Side-chain replacements in a nanobody against a general stress protein

A binder for this site on the general stress protein FMN-binding split barrel domain-containing protein must suit a chemically mixed surface. Tryptophans and small aliphatic side chains lie among serines, charged residues and exposed backbone. The problem is to cover the nonpolar groups without stripping water from polar groups that then find no partner.

The target sequence is: MAATDDTARVWDLAEKISVAMLATWDGRNPHARPMSAHIARDENAFYFLADKRHHKDEDIRKFPTVCLAFADASDHKYVSISGEASVSSDRAKIKELWSAWAKAWWDSPDDPNVCVLKVVPTEAEYWDTPGKVISSIKMAVAAATGSRPDIGENRKVAM

The starting nanobody sequence is: QVQLVESGGGVVQPGRSLRLSCAASGFVKGILYMGWYRQAPGKQRELVARIFVASGITNYADSVKGRFTISRDNSKNTMYLQMNSLKPEDTAVYYCAADIVSPGGSYTRYWGQGTQVTVSS

Backbone model:
């Protein structure tokens, strides 16, 4: 019940939110930026089309452990996913992931600047409140007071 | 850049319907998702509905689920909000928004100027 349902919820929330803050480490500081995610549940992976000229591939090769944070503040849904990232220029995969969005940034999937970031999740945590704005405030108050009000769901999942 | 023009606002009685339109022009191919936000007097702007351009996946605020439907006509670069069973608490200025996320990780949101919706008996 718990692990399978929680895992499915992580995928459902990530797919619904779709844009992640991808956090990487450069050896000195963490950096995060918004990335448009392709959610590949059947492959147990998150994919991003990226541009080599922005140099994320170098940091990822050195420090492949990354975090994907999906946030929908208006609906009080959040997901934090830890995973292992890799970078490739696999043209077949780039063509598979190609979309109308990609056409705005590159002329073709054969553009040598296009690469794929793959993140294989290892663990996740999610916050899935019943959709009330006050739910986020009650969670913070409960942490401060040491009591635990009924404010929704927070779950940690091994991936 | 991206220009957004809303239309379709007005004054209606509770229980009635309105359809808002948002026409996008400029760098429309870069839009990842579009949305409707609203702001009532003295309140913060809040998301009402959002649609992802490529997938068509939609999201709704709880307060409008089952009553409002967001849709998009890709050939016209126009987004719509069908608002049924309108209530006085739906009274607000409604803003169209378009979000561009680059492959380099930049994020920009463009806003329209807004259209007034007033629901009163």
């Amino acid at each position: 019940m718990a692990a399978t349902d929680d895992t499915a919820r992580v995928w459902d929330l990530a797919e619904k939110i779709s844009v992640a803050m991808l956090a990487t480490w450069d050896g000195r500081n963490p950096h995060a930026r918004p990335m448009s995610a392709h959610i590949a549940r059947d492959e147990n992976a998150f994919y991003f089309l990226a541009d080599k000229r922005h140099h994320k591939d170098e940091d990822i090769r050195k420090f492949p452990t990354v975090c994907l944070a999906f946030a929908d503040a208006s609906d009080h849904k959040y997901v934090s996913i830890s995973g292992e990232a890799s970078v490739s220029s696999d043209r077949a995969k780039i063509k598979e992931l190609w979309s109308a969005w990609a056409k705005a940034w590159w002329d073709s999937p054969d553009d040598p600047n296009v690469c794929v970031l793959k993140v294989v999740p290892t663990e996740a945590e999610y916050w899935d409140t019943p959709g009330k704005v006050i739910s986020s405030i009650k969670m913070a108050v409960a942490a401060a007071t040491g009591s635990r009000p009924d404010i929704g769901e927070n779950r940690k999942v091994a991936m | 850049q991206v220009q957004l023009v809303e239309s379709g606002g007005g004054v209606v009685q509770p229980g009635r319907s309105l359809r808002l339109s948002c026409a996008a022009s400029g760098f429309v191919k870069g839009i990842l998702y579009m949305g409707w936000y609203r702001q009532a007097p003295g309140k913060q702007r809040e998301l009402v509905a959002r649609i992802f351009v490529a997938s068509g996946i939609t999201n709704y605020a709880d307060s409008v689920k089952g009553r409002f439907t967001i849709s998009r006509d890709n050939s016209k670069n126009t987004m719509y909000l069908q608002m049924n069973s309108l209530k006085p608490e739906d009274t607000a200025v409604y803003y169209c928004a378009a979000d561009i996320v680059s492959p380099g990780g930049s994020y920009t949101r463009y806003w329209g100027q807004g259209t007034q919706v007033t629901v009163s008996s």

Every structure and every effect on binding described here comes from computation rather than measurement. Residues are numbered sequentially along each chain, not by an antibody convention. Each variant is compared with its parent, the best design up to that point.

The first variant combines R50Y and F52P in CDR2, the second of the nanobody's complementarity-determining loops. In the parent, R50 forms a salt bridge with target D72, and F52 rests against target S18. Predicted affinity is essentially unchanged, and the parent is kept. Y50 and P52 touch the same partners, without the salt bridge. Binder Y33 gains hydrogen bonds to the target backbone at I17 and V19, and binder I57 reaches target E15, while binder V101 leaves target M35. The gains and losses may cancel.

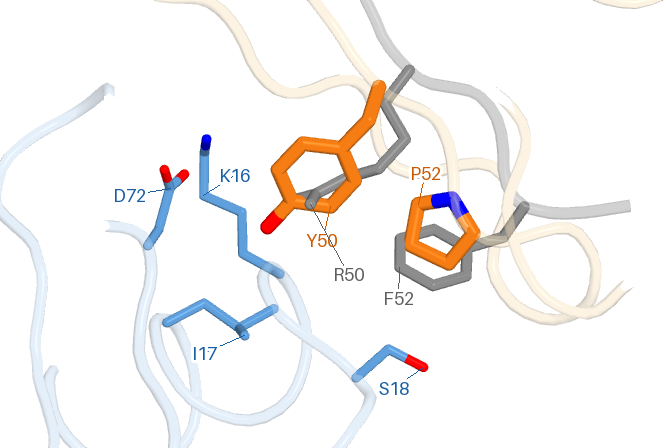
R50Y and F52P near target K16, I17, S18 and D72, with old side chains in gray, new ones in orange and target residues in blue. The close-ups each come from a single predicted structure, whose polar contacts are dashed; the discussion ignores those that don't recur across predictions.

G105S adds a small polar side chain in CDR3, where the glycine only grazes target R33, P34, M35 and K56. Predicted affinity decreases sharply. No reliable bound arrangement emerges, perhaps because there is too little room for serine or the loop needs a backbone conformation that glycine adopts most easily.

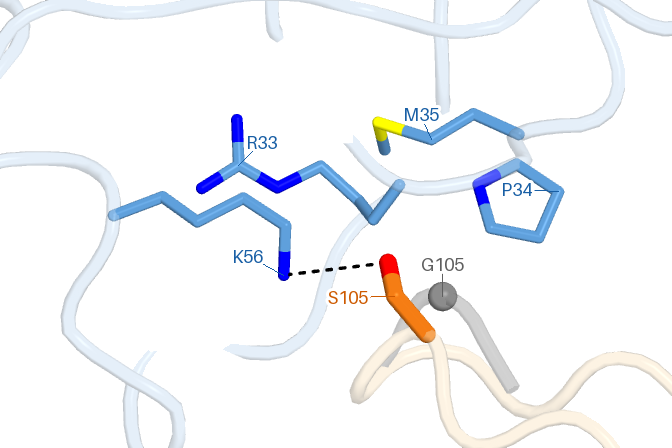
G105S beside target R33, P34, M35 and K56.

G105A places just a methyl group on the same lightly contacting glycine. This too is expected to reduce affinity greatly, and the complex cannot be modelled with confidence. Since alanine has no hydroxyl, the likely difficulty is the presence of a side chain at all.

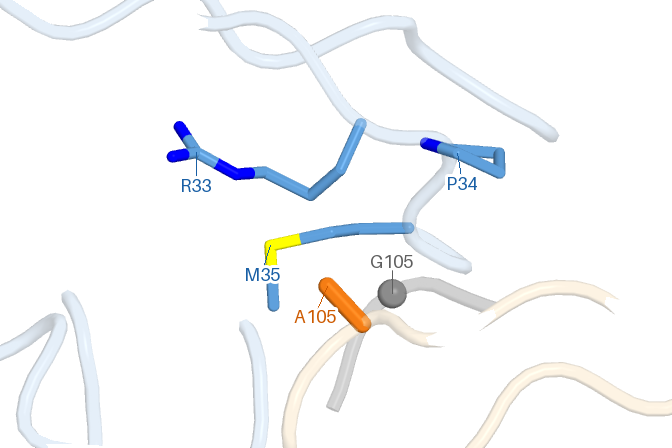
G105A beside target R33, P34 and M35.

Y107M exchanges a CDR3 aromatic ring, which lies against target P34, for a flexible thioether. Predicted affinity decreases. The nanobody's placement becomes uncertain, so there are no dependable contacts to explain the loss.

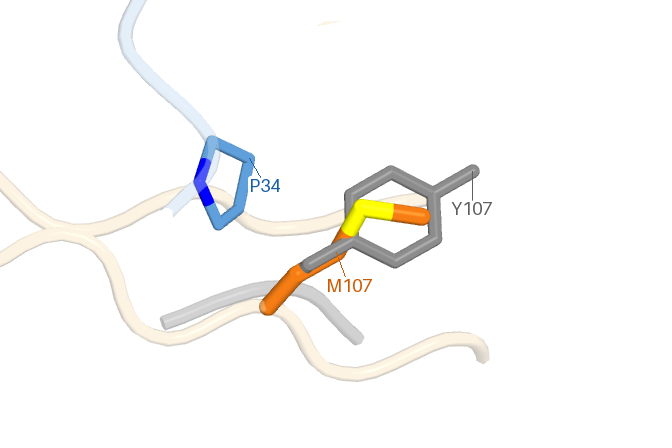
Y107M next to target P34.

In CDR1, L32N replaces a leucine that touches target W101 with an amide of similar size. Predicted affinity increases, and this variant becomes the parent. N32 forms a hydrogen bond with target S36, and binder I57 settles against target K16. The amide probably helps by partnering a serine to which leucine could offer no hydrogen bond.

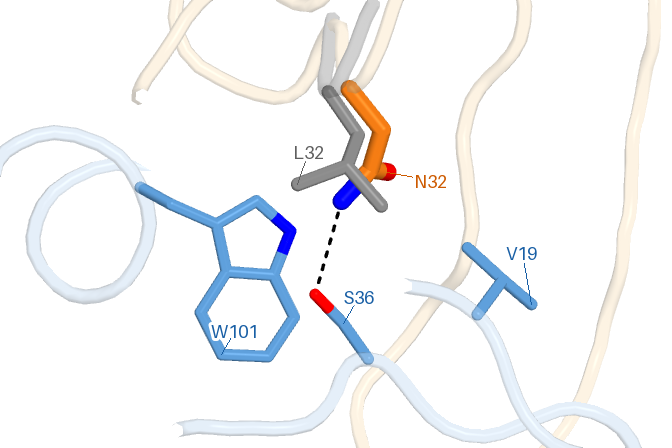
L32N among target V19, S36 and W101.

S102I and G105N alter CDR3 together. S102 lies against target W105, while G105 skims target R33, P34, M35 and K56. The pair is expected to reduce affinity severely, and it yields no trustworthy complex. Loss of the glycine could suffice, given the earlier replacements there, so the effect of isoleucine remains unknown.

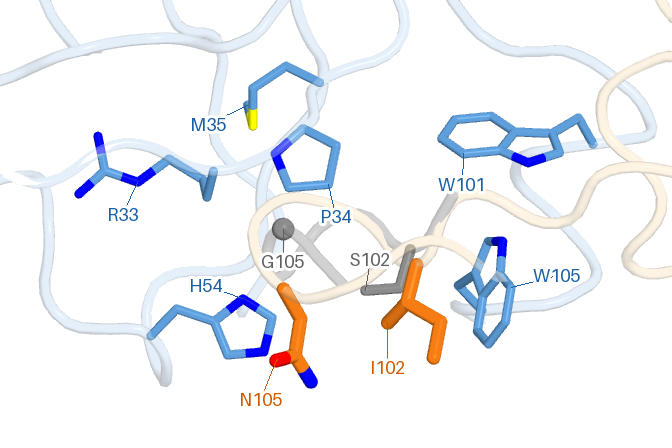
S102I and G105N with target R33, P34, M35, H54, W101 and W105.

N32G removes the CDR1 amide that hydrogen bonds to target S36. A large decrease in predicted affinity follows, with no well-defined binding geometry. Both leucine and asparagine support a modelled complex, which suggests that glycine sacrifices more than a hydrogen bond: it may also leave a gap or loosen the loop.

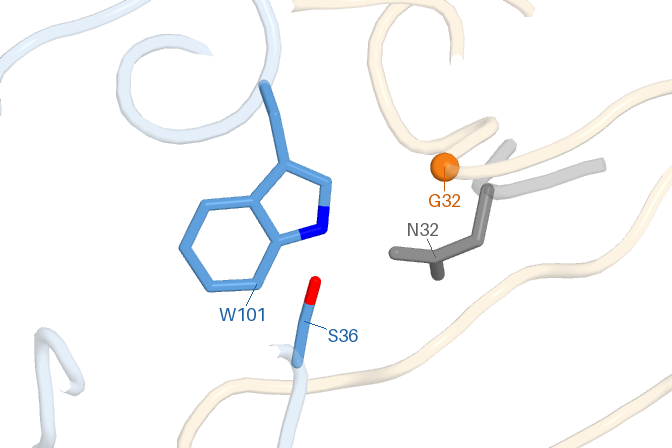
N32G near target S36 and W101.

The next variant introduces leucines through G30L in CDR1 and P103L in CDR3. G30 brushes target W101, A104 and W105, whereas P103 nestles among target A50, W101, W105 and W106. Predicted affinity decreases greatly, and the nanobody cannot be placed reliably. Proline's compact ring suits aromatic surroundings and restrains the backbone, so its loss is a plausible cause, although neither replacement is tested alone.

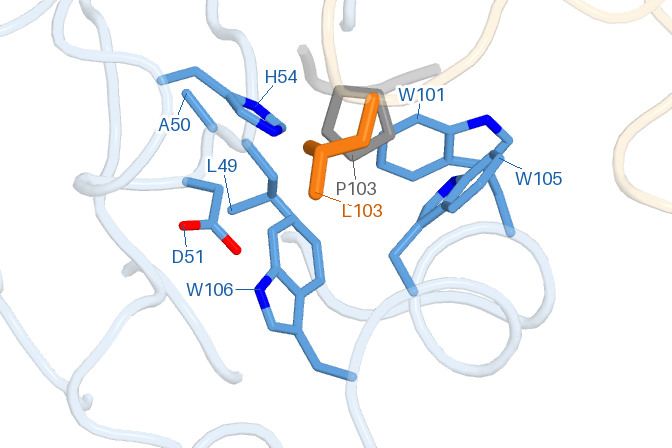
P103L among target L49, A50, D51, H54, W101, W105 and W106.

S102M lengthens the CDR3 side chain that meets target W105. It is expected to reduce affinity markedly, and no convincing bound structure results. Methionine often pairs well with tryptophan, but this position may have space only for a small residue, or may rely on the serine hydroxyl to shape the loop.

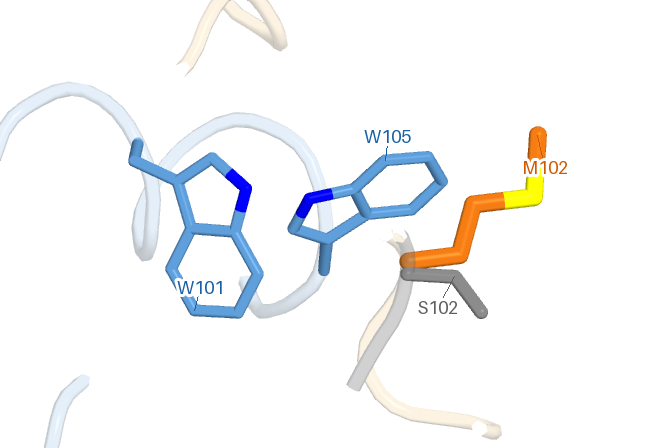
S102M beside target W101 and W105.

I57T puts a smaller, more polar residue in CDR2, where isoleucine leans on target K16. Predicted affinity holds about level, and isoleucine is retained. Threonine makes only glancing contact with target E15 and K16, implying that the packing here contributes little.

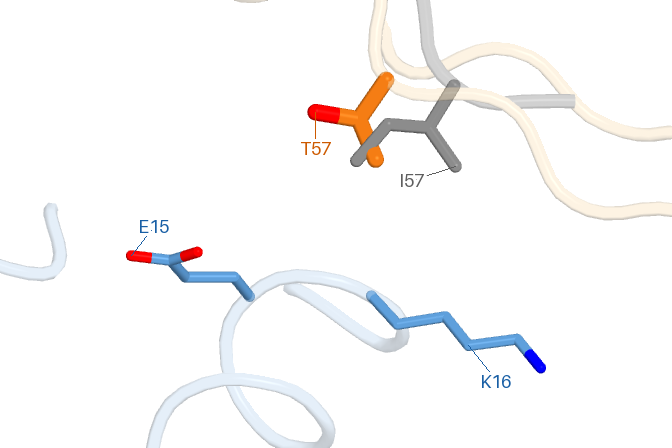
I57T beside target E15 and K16.

Y107Q substitutes an amide for the CDR3 ring against target P34. There is no appreciable change in predicted affinity, and the parent stands. Glutamine maintains the contact with P34, so an aromatic ring appears dispensable. The contacts do not show why methionine fares worse, and the two replacements are made in different parents.

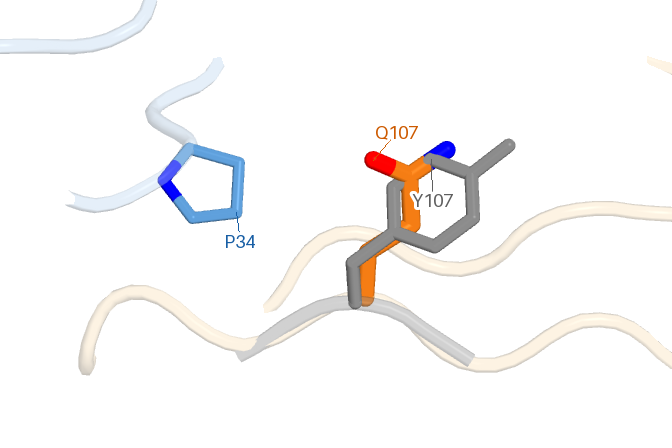
Y107Q next to target P34.

F27Y and F52W enlarge aromatic residues in CDR1 and CDR2. F27 covers target A104 and W105, and F52 now touches target I17 and S18. Together the replacements are expected to reduce affinity. Y27 has no persistent contact with the target, while W52 keeps S18 but loses I17. The larger side chains may fit less well, though either could be responsible.

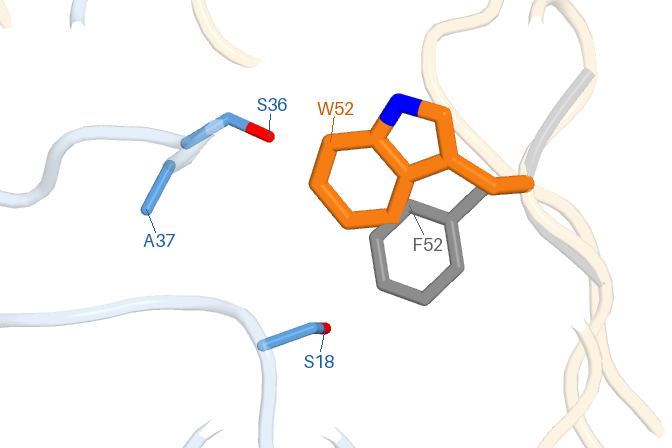
F52W near target S18, S36 and A37, with the old binder superimposed on the new pose.

G30Y in CDR1 is paired with G104K in CDR3. G30 lies at the fringe of target W101, A104 and W105, and the backbone of G104 hydrogen bonds to target K56. Predicted affinity decreases. Y30 packs against target A104 and W105, but binder F27 loses those same partners. K104 meets target H54 without the bond to K56, and binder N59 takes over from I57 against target K16. The tyrosine thus seems merely to trade one contact for another, while the lysine may cost a hydrogen bond and bring like charges together. Their separate effects are unresolved.

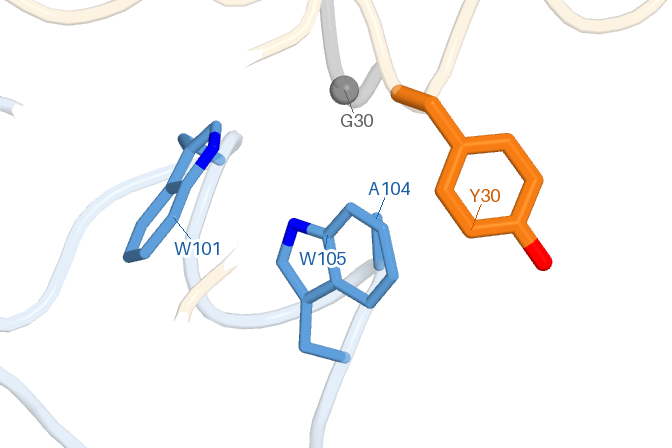
G30Y with target W101, A104 and W105.

S102W places an indole at the CDR3 position adjoining target W105. Predicted affinity decreases steeply, and the model settles on no dependable arrangement. As with methionine, excess bulk or the missing hydroxyl is a reasonable explanation.

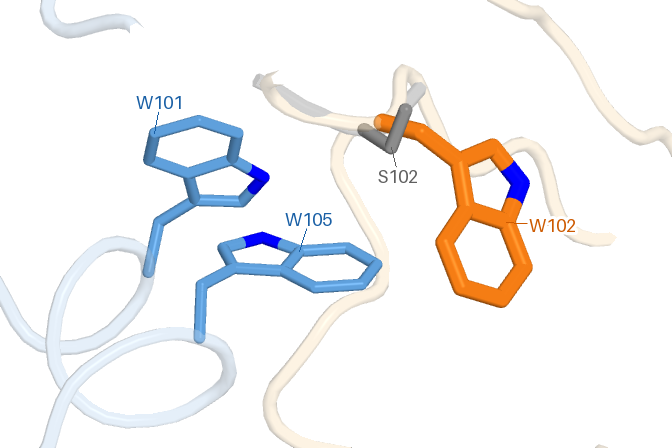
S102W beside target W101 and W105.

A54E introduces a carboxylate in CDR2, where alanine makes no consistent contact with the target. The replacement is expected to enhance affinity, and it joins L32N in the new parent. E54 hydrogen bonds to the backbone of target W101. The longer side chain apparently reaches a polar group that alanine cannot engage.

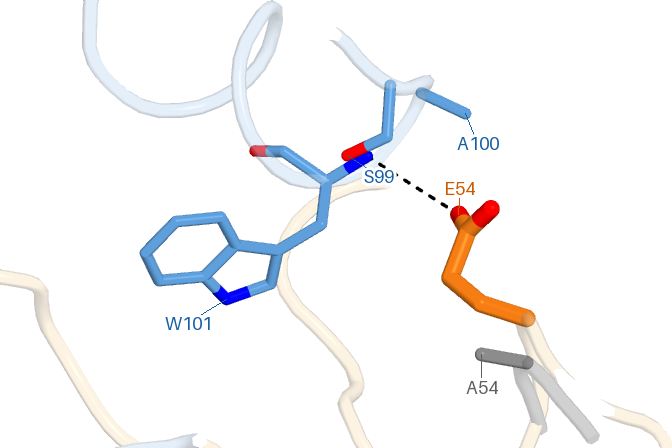
A54E near target S99, A100 and W101.

S102W is now made in the parent carrying E54, again replacing the serine against target W105. Predicted affinity once more decreases greatly. This time the complex can be modelled: W102 touches target W105, and binder L47 and Y107 gain contact with target S74 and P34, respectively, but binder P103 loses target A50. The indole may push the neighboring proline out of position, a cost that the added contacts do not seem to repay.

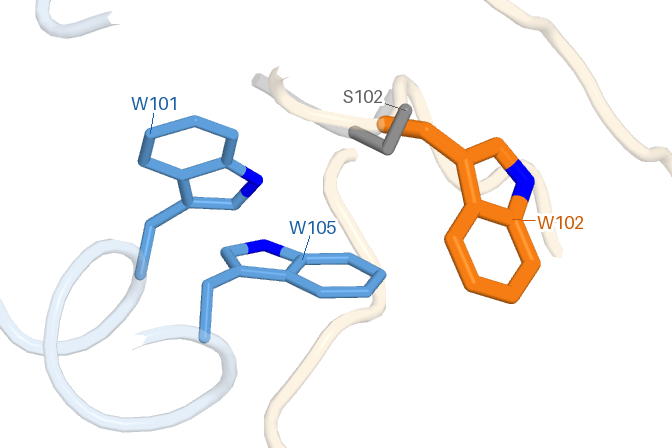
S102W in the E54 parent, with target W101 and W105.

F27D exchanges the CDR1 ring on target A104 and W105 for a short acidic side chain. Predicted affinity stays much the same, and the parent is kept. D27 has no stable target partner, so the ring's packing appears to be worth little. This points tentatively to F52W as the cause of the earlier loss with F27Y and F52W.

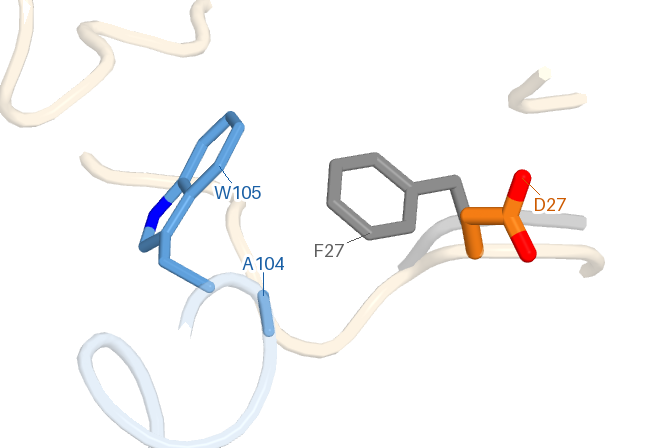
F27D near target A104 and W105.

Y33F removes a hydroxyl in CDR1, and the accompanying F52N replaces a ring with an amide in CDR2. In the parent, Y33 contacts target V19, and F52 lies over target I17 and S18. Predicted affinity increases, and both replacements are carried forward. F33 stays on V19, while N52 hydrogen bonds to S18. Binder R50 trades its salt bridge with target D72 for a hydrogen bond to the backbone of target K16. Binder Y107 gains packing against target V19 and P34 as binder V101 leaves P34. Better polar pairing along this stretch may explain the gain, but neither replacement can be credited alone.

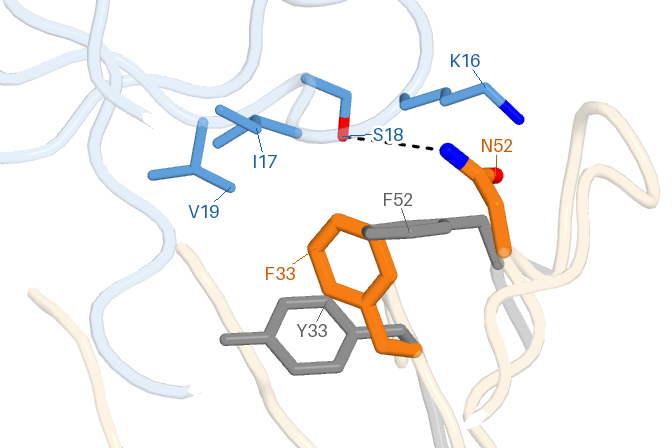
Y33F and F52N with target K16, I17, S18 and V19.

The best design overall carries L32N, Y33F, F52N and A54E, and its predicted affinity is far higher than that of the starting nanobody. In its confidently modelled interface, binder N32 hydrogen bonds to target W101 as well as S36. The bond seen earlier from binder E54 is not among its contacts, so the lasting role of that glutamate is uncertain.

Its sequence is: QVQLVESGGGVVQPGRSLRLSCAASGFVKGINFMGWYRQAPGKQRELVARINVESGITNYADSVKGRFTISRDNSKNTMYLQMNSLKPEDTAVYYCAADIVSPGGSYTRYWGQGTQVTVSS

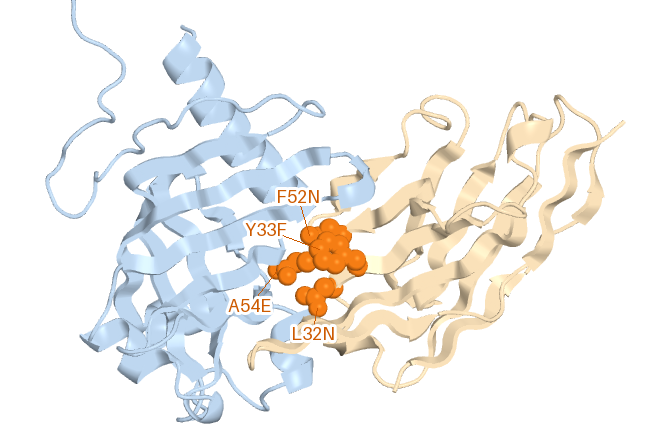
The whole final complex, with the target in pale blue, the binder in pale orange and side chains that differ from the start as orange spheres.

Against this target, the predictions favor a closely fitting CDR3. Binder I100 and a small S102 lie against target W105, binder V101 covers target V19, M35 and S36, and binder P103 sits among the target's tryptophans and A50. The backbones of binder V101 and G104 bond to target W101 and K56, respectively. Around this core, the favored pattern is an amide at binder positions 32 and 52, each facing a target serine, with glutamate at 54 and a ring at 33 against target V19, although the choices at 33 and 52 are supported only as a pair. Binder positions 27, 57 and 107 each tolerate a more polar residue. The changes to avoid in the binder, according to the predictions, are a side chain at 105, bulk at 102, glycine at 32 and methionine at 107, and, on the weaker evidence of paired replacements, disturbing P103 or G104.